# Mutating a minibinder against ribosomal protein uS15

The target is small ribosomal subunit protein uS15.

Target sequence: MSLHQERKSELVSKFRTHESDTGSPEVQVALLSERITMLTEHFKTHKKDHHSRRGLLKLVGQRRRLLDYLKSKDVARYKKLIDGLGIRK

Starting binder sequence: MPLSKEELEKEAEEIVKKLEKIAKFAEENPGDEEVQAKILKSLFFAIDEMGDALKDPKARKLIRDEFRELVEALSEGYPDLEEFFQELFDLVIQ

Backbone model:
Amino acid sequence: MSLHQERKSELVSKFRTHESDTGSPEVQVALLSERITMLTEHFKTHKKDHHSRRGLLKLVGQRRRLLDYLKSKDVARYKKLIDGLGIRK
Amino acid sequence: MPLSKEELEKEAEEIVKKLEKIAKFAEENPGDEEVQAKILKSLFFAIDEMGDALKDPKARKLIRDEFRELVEALSEGYPDLEEFFQELFDLVIQ
Repeated sequence: MSLHQERKSELVSKFRTHESDTGSPEVQVALLSERITMLTEHFKTHKKDHHSRRGLLKLVGQRRRLLDYLKSKDVARYKKLIDGLGIRK
Repeated sequence: MPLSKEELEKEAEEIVKKLEKIAKFAEENPGDEEVQAKILKSLFFAIDEMGDALKDPKARKLIRDEFRELVEALSEGYPDLEEFFQELFDLVIQ
């Protein structure tokens, strides 16, 4: 199992809404948030990497669309997820 | 549970305060790699909180005006990110 696969499994387990959940908005947001954090830290050492910055923009847009979708579907789940993301900052 | 117009406008004022703080922090710390990461993380969280307020025209205008000023401040302090900040503004406000 690659390190990427192990990390994905950890995030899925941590944010799943029930035991069989592998693709819910919460799980997808968690995976996107990890990638966003990694790219944000990448900028510390790669100040002029415009390709990575465009990739970061894409990830932020994807996370926001998922959060908007979750909010429209279930406000309580959305609020719980946002509180979790805010606590980690 | 829909918020009233007045509640959305109050929410927008709180978001504006967060954007103002980010702008001030960027102005005080231009070109700082550690601060850049903190600014981006704070900005993304503020963006995540905007959704409801952007649906109300008055609240949306308050946020848009402050976000535009923030993009100007960020672009001055971090000019190599100017395109990213503008694209982020367009993503959120459009």

All structures and binding changes here are computed predictions, not experimental observations.

## Lysine 41 to leucine

Is changing the binder's lysine 41 to leucine a help, a hindrance, or neither for predicted binding?

A help. Lys41, in helix 2, forms a salt bridge with target Glu41, whereas leucine rests against target Thr40. Nonpolar contact appears to be worth more here than the charge pair. This design becomes the reference, the best so far, on which the next trial builds and against which it is judged.

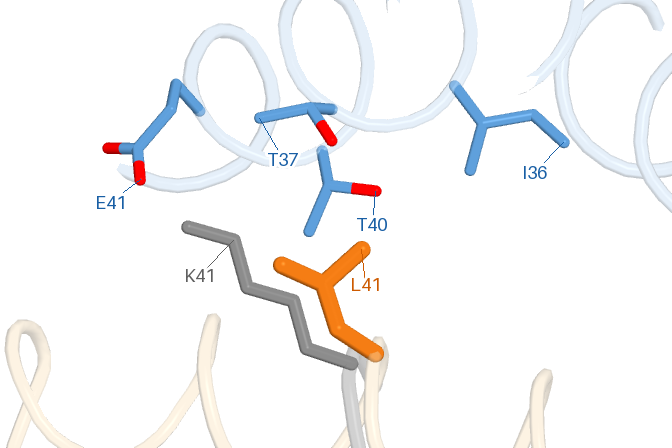
Lysine 41 to leucine near target Thr40 and Glu41, with the old side chain gray, the new one orange and target residues blue. Each close-up shows one of several predicted models, with close polar atoms joined by dashes; a bond that most other predictions lack is treated as absent in the text.

## Phenylalanine 84 to valine, glutamate 87 to aspartate

Suppose both mutations enter helix 5. What happens to binding?

It is predicted to weaken greatly. Phe84 lies against target Phe43, Arg53, Leu56 and Leu57, but valine reaches neither leucine. Asp87 keeps the glutamate's contacts with target Arg53 and Leu57. Losing the ring is the likelier cause, though this trial cannot separate the mutations.

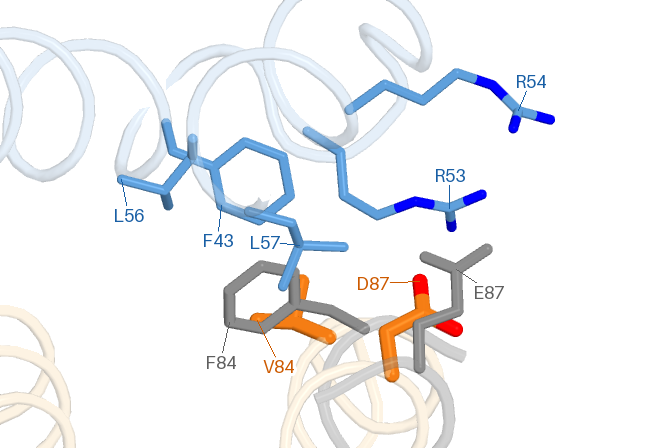
Phenylalanine 84 to valine and glutamate 87 to aspartate, with target Phe43, Arg53, Leu56 and Leu57.

## Glutamate 11 to arginine

Does glutamate 11 to arginine reduce the binder's predicted affinity?

Yes, it does. Glu11, in helix 1, forms a salt bridge with target Lys71. Arginine puts a positive charge beside that lysine, probably turning attraction into repulsion.

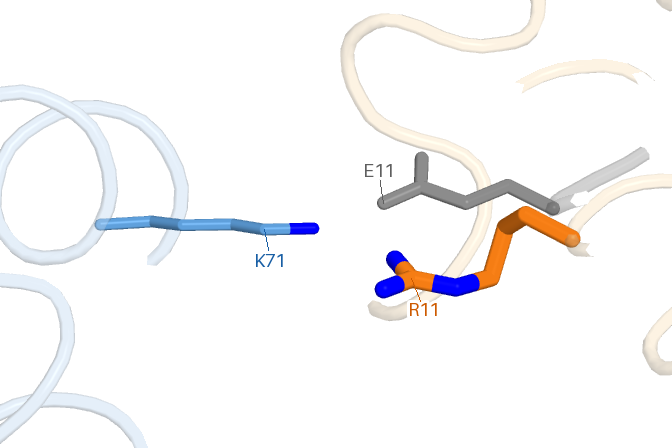
Glutamate 11 to arginine beside target Lys71.

## Isoleucine 47 to leucine

What is the modelled binding outcome of isoleucine 47 to leucine?

A reduction. Either side chain at this helix 2 position only grazes target Arg64, so the contacts leave the loss unexplained.

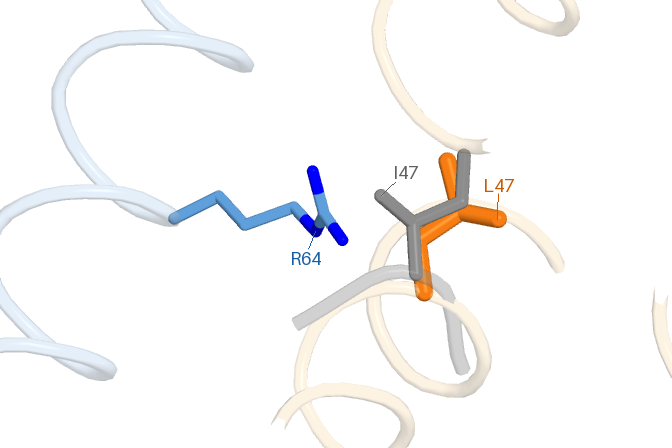
Isoleucine 47 to leucine near target Arg64.

## Isoleucine 47 to phenylalanine, leucine 81 to aspartate

With both mutations, is predicted binding tighter, looser, or the same?

Looser. Phe47 reaches target Val60 and presses more fully against target Arg64. In a binder loop, Asp81 trades leucine's contact with target Phe43 for a salt bridge to target Lys47.

Elsewhere, binder Asp52 pairs with target Lys71, but binder Glu83 loses its bridge to target Arg53, and binder Phe84 leaves target Phe43 and Leu56. These losses may outweigh the gains.

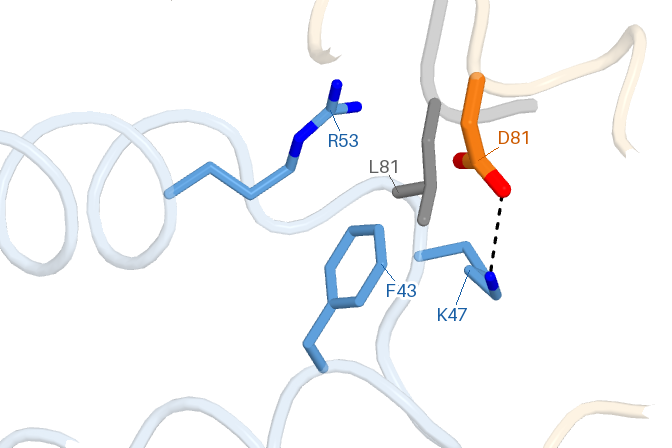
Leucine 81 to aspartate, with target Phe43, Lys47 and Arg53.

## Aspartate 48 to glutamate, leucine 81 to valine

Do these mutations help predicted binding, hinder it, or neither?

They hinder it severely. In the reference, Asp48 of helix 2 pairs with target Arg63 and touches target Leu67, while Leu81 meets target Phe43. The variant cannot be placed reliably on the target, so it is unclear whether the longer acid or the shorter hydrophobic residue is responsible.

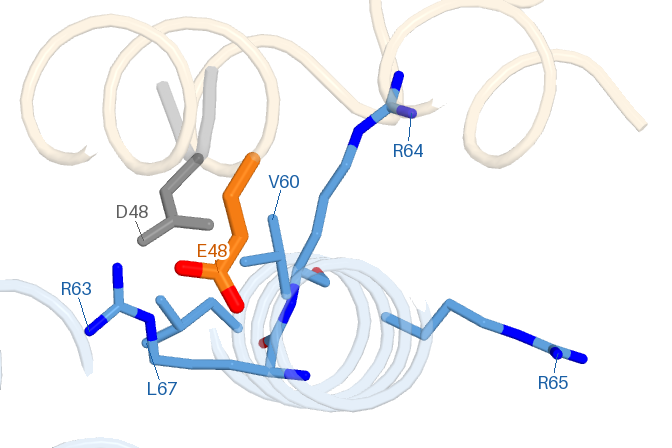
Aspartate 48 to glutamate, laid onto the reference's pose near target Arg63 and Leu67.

## Glutamate 33 to lysine, glutamine 36 to leucine

Suppose the binder takes both mutations. How does binding respond?

It is expected to weaken sharply, and the binding geometry becomes uncertain. Glu33, in a loop, and Gln36, in helix 2, only brush target Lys44 and Lys47, with Gln36 also near target Phe43. Adding positive charge and removing a polar group may both be unwelcome beside those lysines.

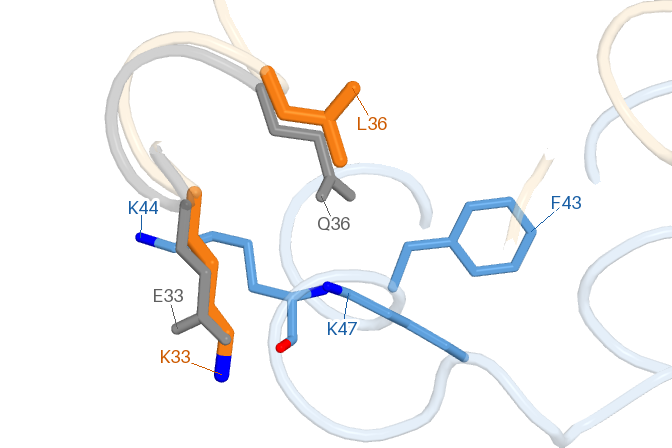
Glutamate 33 to lysine and glutamine 36 to leucine, overlaid on the reference's pose by target Phe43, Lys44 and Lys47.

## Leucine 81 to tyrosine

Does leucine 81 to tyrosine lower the computed affinity?

Yes, it lowers it. Tyrosine keeps leucine's contact with target Phe43 and adds target Lys47, so the contacts alone do not account for the drop. Since the aspartate and valine variants also lose ground, albeit alongside other mutations, this position may need leucine's particular shape.

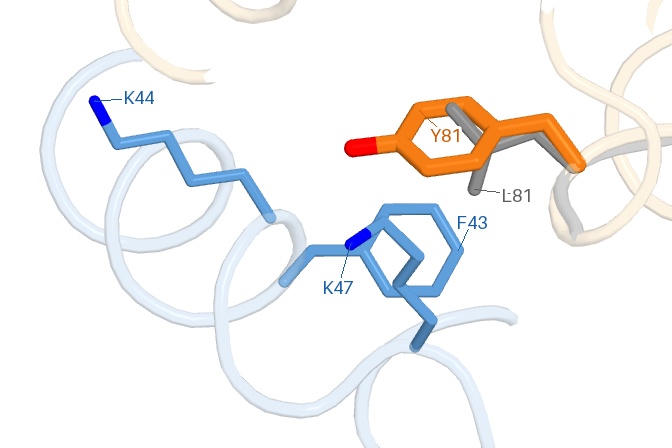
Leucine 81 to tyrosine beside target Phe43 and Lys47.

## Leucine 3 to phenylalanine

What is the predicted binding outcome of leucine 3 to phenylalanine?

No meaningful shift. Leu3, in the N-terminal loop, has no lasting contact with the target. Phenylalanine reaches target Lys71 and Val75, and binder Glu83 settles against target Arg53, but these additions seem to contribute little. The reference is unchanged.

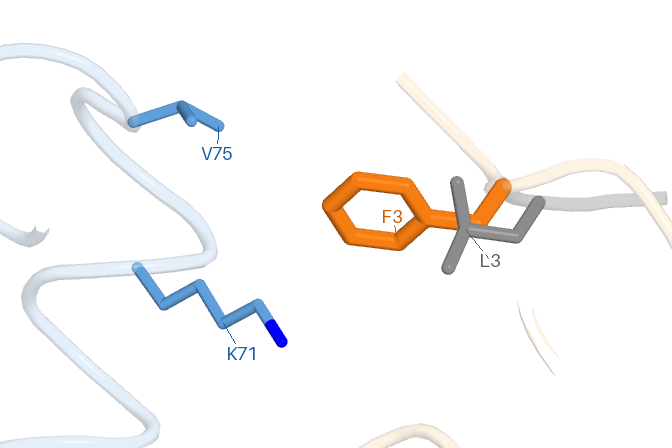
Leucine 3 to phenylalanine near target Lys71 and Val75.

## Glutamine 36 to aspartate, phenylalanine 45 to tyrosine

Do these helix 2 mutations leave modelled binding tighter, looser, or the same?

Looser. Asp36 gives up glutamine's light contacts with target Phe43, Lys44 and Lys47. Tyr45 lies against target Arg63 and Ile87, where phenylalanine only skims the arginine, and binder Glu33 gains a backbone hydrogen bond to target Lys47. Aspartate's shorter reach could matter, but neither mutation is tested alone.

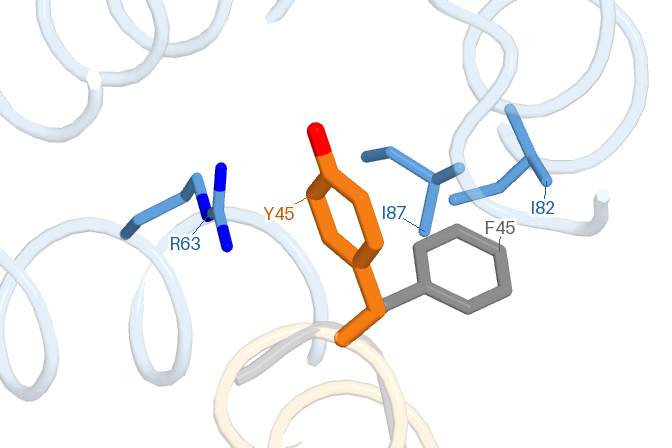
Phenylalanine 45 to tyrosine, with target Arg63, Ile82 and Ile87.

## Aspartate 48 to alanine

Is aspartate 48 to alanine a help, a hindrance, or neither for predicted binding?

Neither, really. Alanine gives up the salt bridge to target Arg63 and makes only glancing contact with it and with target Arg64, Leu67, Asp68 and Tyr78. Binder Leu40 meanwhile gains contact with target Phe43. The bridge appears dispensable, and the reference stays as it is.

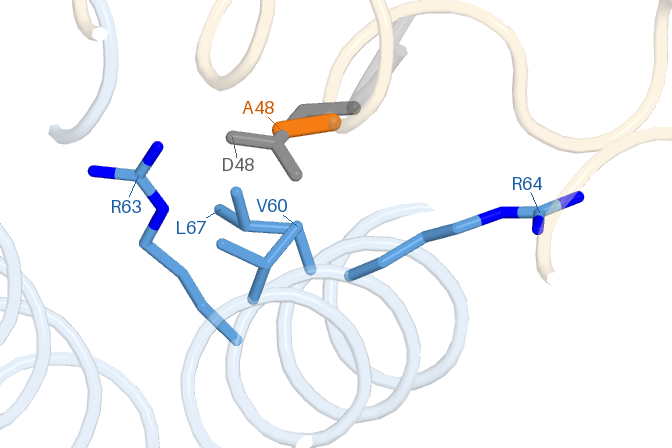
Aspartate 48 to alanine near target Arg63, Arg64 and Leu67.

## Glutamine 36 to arginine, leucine 40 to lysine

Suppose both are introduced into helix 2. What happens to binding?

It is predicted to fall steeply, with no dependable placement on the target. In the reference, Leu40 rests on target Thr40, and Gln36 lies near target Lys44 and Lys47. The pair probably adds repulsion near those lysines while spoiling a nonpolar contact.

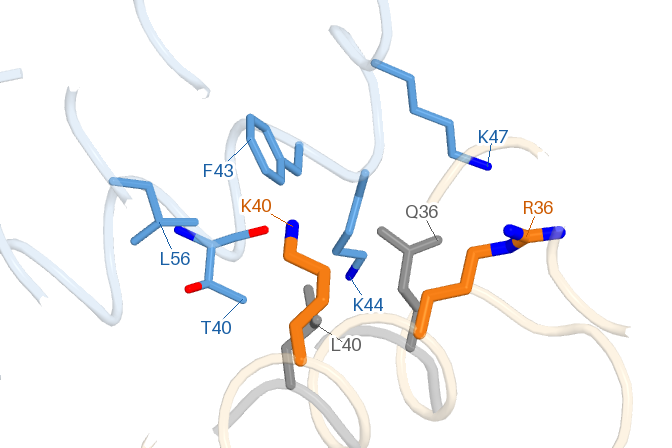
Glutamine 36 to arginine and leucine 40 to lysine, superimposed on the reference's pose near target Thr40, Lys44 and Lys47.

## Phenylalanine 44 to tyrosine, phenylalanine 84 to tryptophan

Does enlarging both rings reduce the predicted affinity?

Yes, drastically, and the modelled complex becomes unreliable. Phe44, in helix 2, normally nestles against target Ile36, Leu56 and Val60, while Phe84 covers the adjoining patch around target Leu56 and Leu57. This hydrophobic surface may not accommodate an added hydroxyl, a bulkier ring, or both.

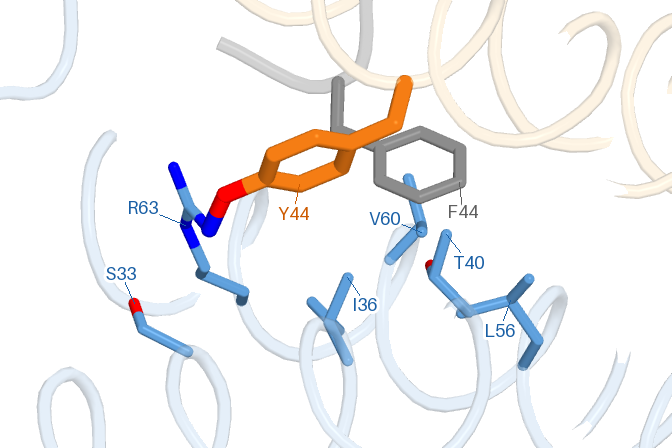
Phenylalanine 44 to tyrosine among target Ile36, Leu56 and Val60.

## Leucine 41 to valine, glutamate 87 to isoleucine

What is the computed binding outcome of this pair?

A large reduction, with no trustworthy arrangement to inspect. In the reference, Leu41 touches target Thr40, and Glu87 pairs with target Arg53 while lying against target Leu57. Isoleucine cannot form that salt bridge, and valine may be too short. Both are also beta-branched, which tends to suit helices less well.

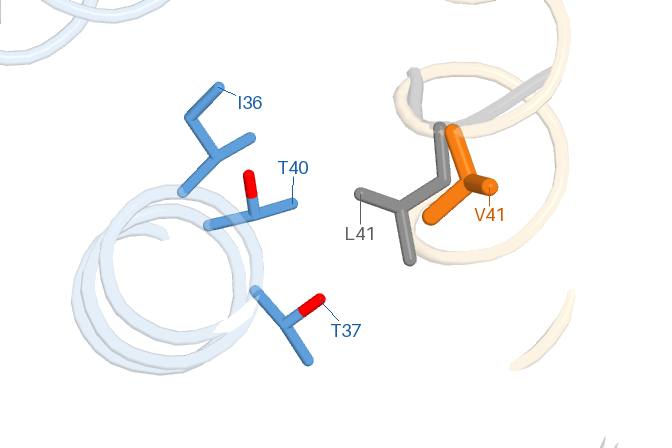
Leucine 41 to valine, laid onto the reference's pose by target Ile36, Thr37 and Thr40.

## Glutamate 11 to tyrosine, aspartate 80 to tryptophan

With these mutations, is binding expected to be tighter, looser, or the same?

Much looser, and the binder's position is uncertain. Glu11 normally pairs with target Lys71, and the loop residue Asp80 with target Lys47. Neutral rings can replace neither salt bridge, which plausibly explains the loss, though their bulk may contribute.

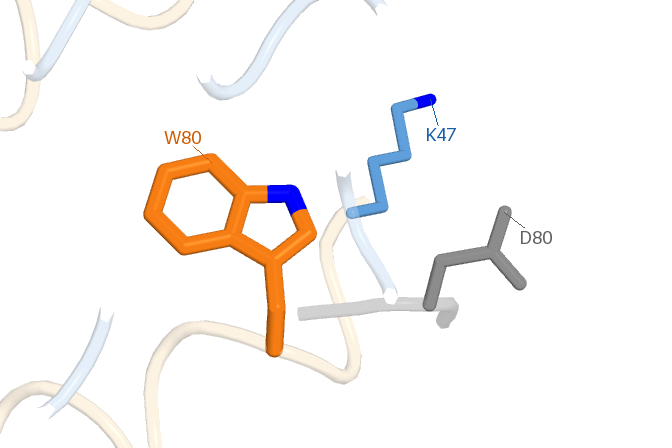
Aspartate 80 to tryptophan, overlaid on the reference's pose beside target Lys47.

## Leucine 3 to phenylalanine, glutamate 49 to leucine

Is this combination a help, a hindrance, or neither for predicted binding?

A help. Phe3 brings the previously detached position against target Lys71. In helix 2, Glu49 only grazes target Tyr78, whereas leucine makes hydrophobic contact with target Ile82. Since Phe3 alone changes little, Leu49 probably supplies the gain. Both mutations enter the reference.

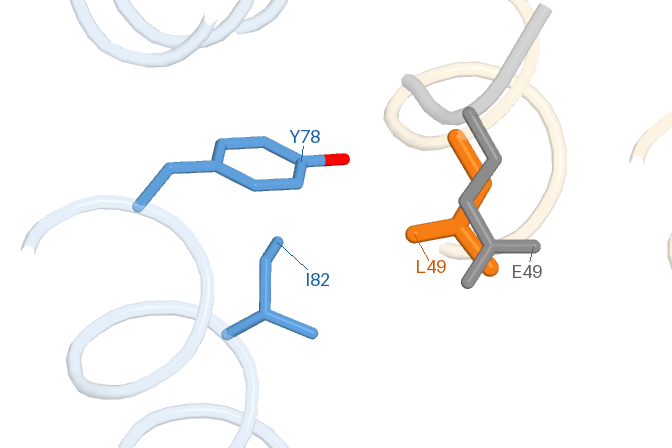
Glutamate 49 to leucine near target Tyr78 and Ile82.

## Phenylalanine 45 to aspartate, aspartate 48 to alanine

Suppose the new reference takes both mutations. What happens to binding?

It is predicted to improve. Asp45 gives up phenylalanine's contact with target Ile82, touches target Ile87 and takes over the salt bridge to target Arg63. Ala48 relinquishes that bridge and only brushes target Leu67 and nearby residues. Binder Leu40 gains target Phe43, binder Leu41 gains target Ile36, and binder Phe44 forms a backbone hydrogen bond to target Arg63.

Moving the acid one helical turn seems to seat helix 2 better. Ala48 alone is neutral in the earlier reference, which points to Asp45 or the combination. Both are carried forward.

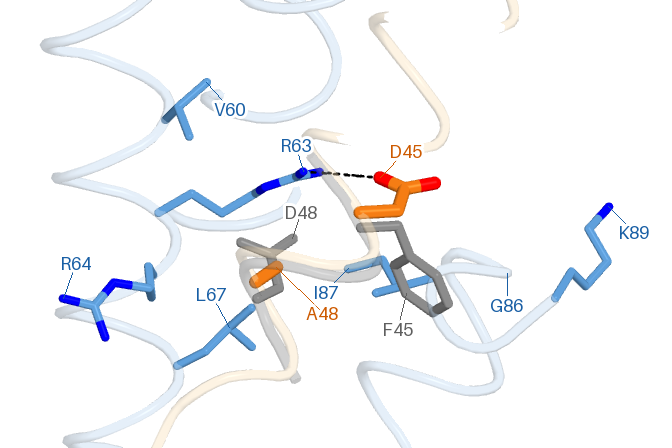
Phenylalanine 45 to aspartate and aspartate 48 to alanine, with target Arg63, Leu67 and Ile87.

## Glutamine 36 to arginine, leucine 41 to lysine

Do these mutations reduce the modelled affinity?

Yes, they do. Arg36 still touches target Lys47 but loses the hydrogen bond that glutamine now makes to it. Lys41 loses leucine's hold on target Ile36 and Thr40. Binder Asp80 also parts from target Lys47, and binder Phe84 from target Phe43. The result fits the earlier preference for Leu41, though Arg36 may share responsibility.

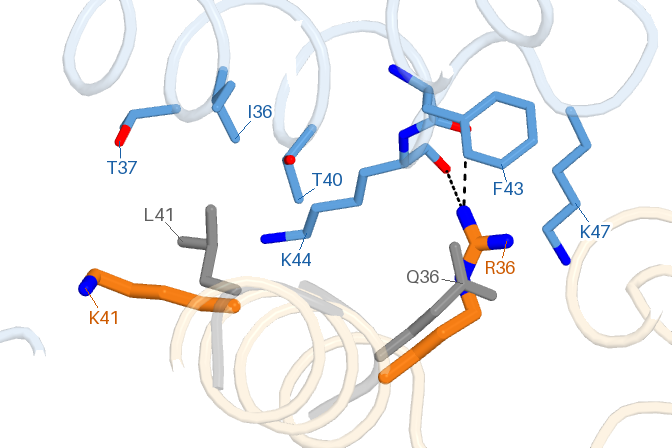
Glutamine 36 to arginine and leucine 41 to lysine near target Ile36, Thr40 and Lys47.

## What the target wants from a binder

The best design carries Phe3, Leu41, Asp45, Ala48 and Leu49. It is predicted to bind far better than the starting binder, with a confidently modelled interface.

Final binder sequence: MPFSKEELEKEAEEIVKKLEKIAKFAEENPGDEEVQAKILLSLFDAIALMGDALKDPKARKLIRDEFRELVEALSEGYPDLEEFFQELFDLVIQ

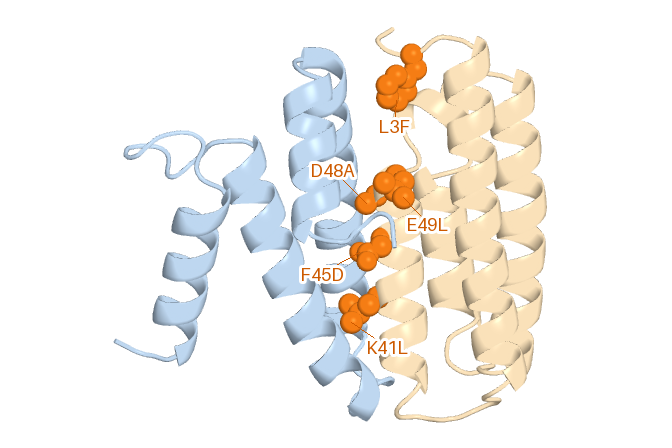
The final complex, with the target pale blue, the binder pale orange and the mutated side chains as orange spheres.

The predictions favor a closely fitted hydrophobic center. Binder Phe44 and Phe84 cover target Ile36, Phe43, Leu56, Leu57 and Val60, flanked by binder Leu40, Leu41, Ile47 and Leu81. Binder Leu49 extends the nonpolar contact to target Ile82 and Ile87.

Around that center, they favor acids facing the target's positive charges: binder Glu11 and Asp52 at target Lys71, binder Asp45 at target Arg63, binder Asp80 at target Lys47, and binder Glu83 at target Arg53. Binder Gln36 offers target Lys47 a neutral hydrogen bond, while binder position 48 can stay small.

They disfavor positive charge near the target's lysines, lysine at binder positions 40 and 41, resizing the central rings, and replacing Ile47 or Leu81, although much of this evidence comes from paired mutations.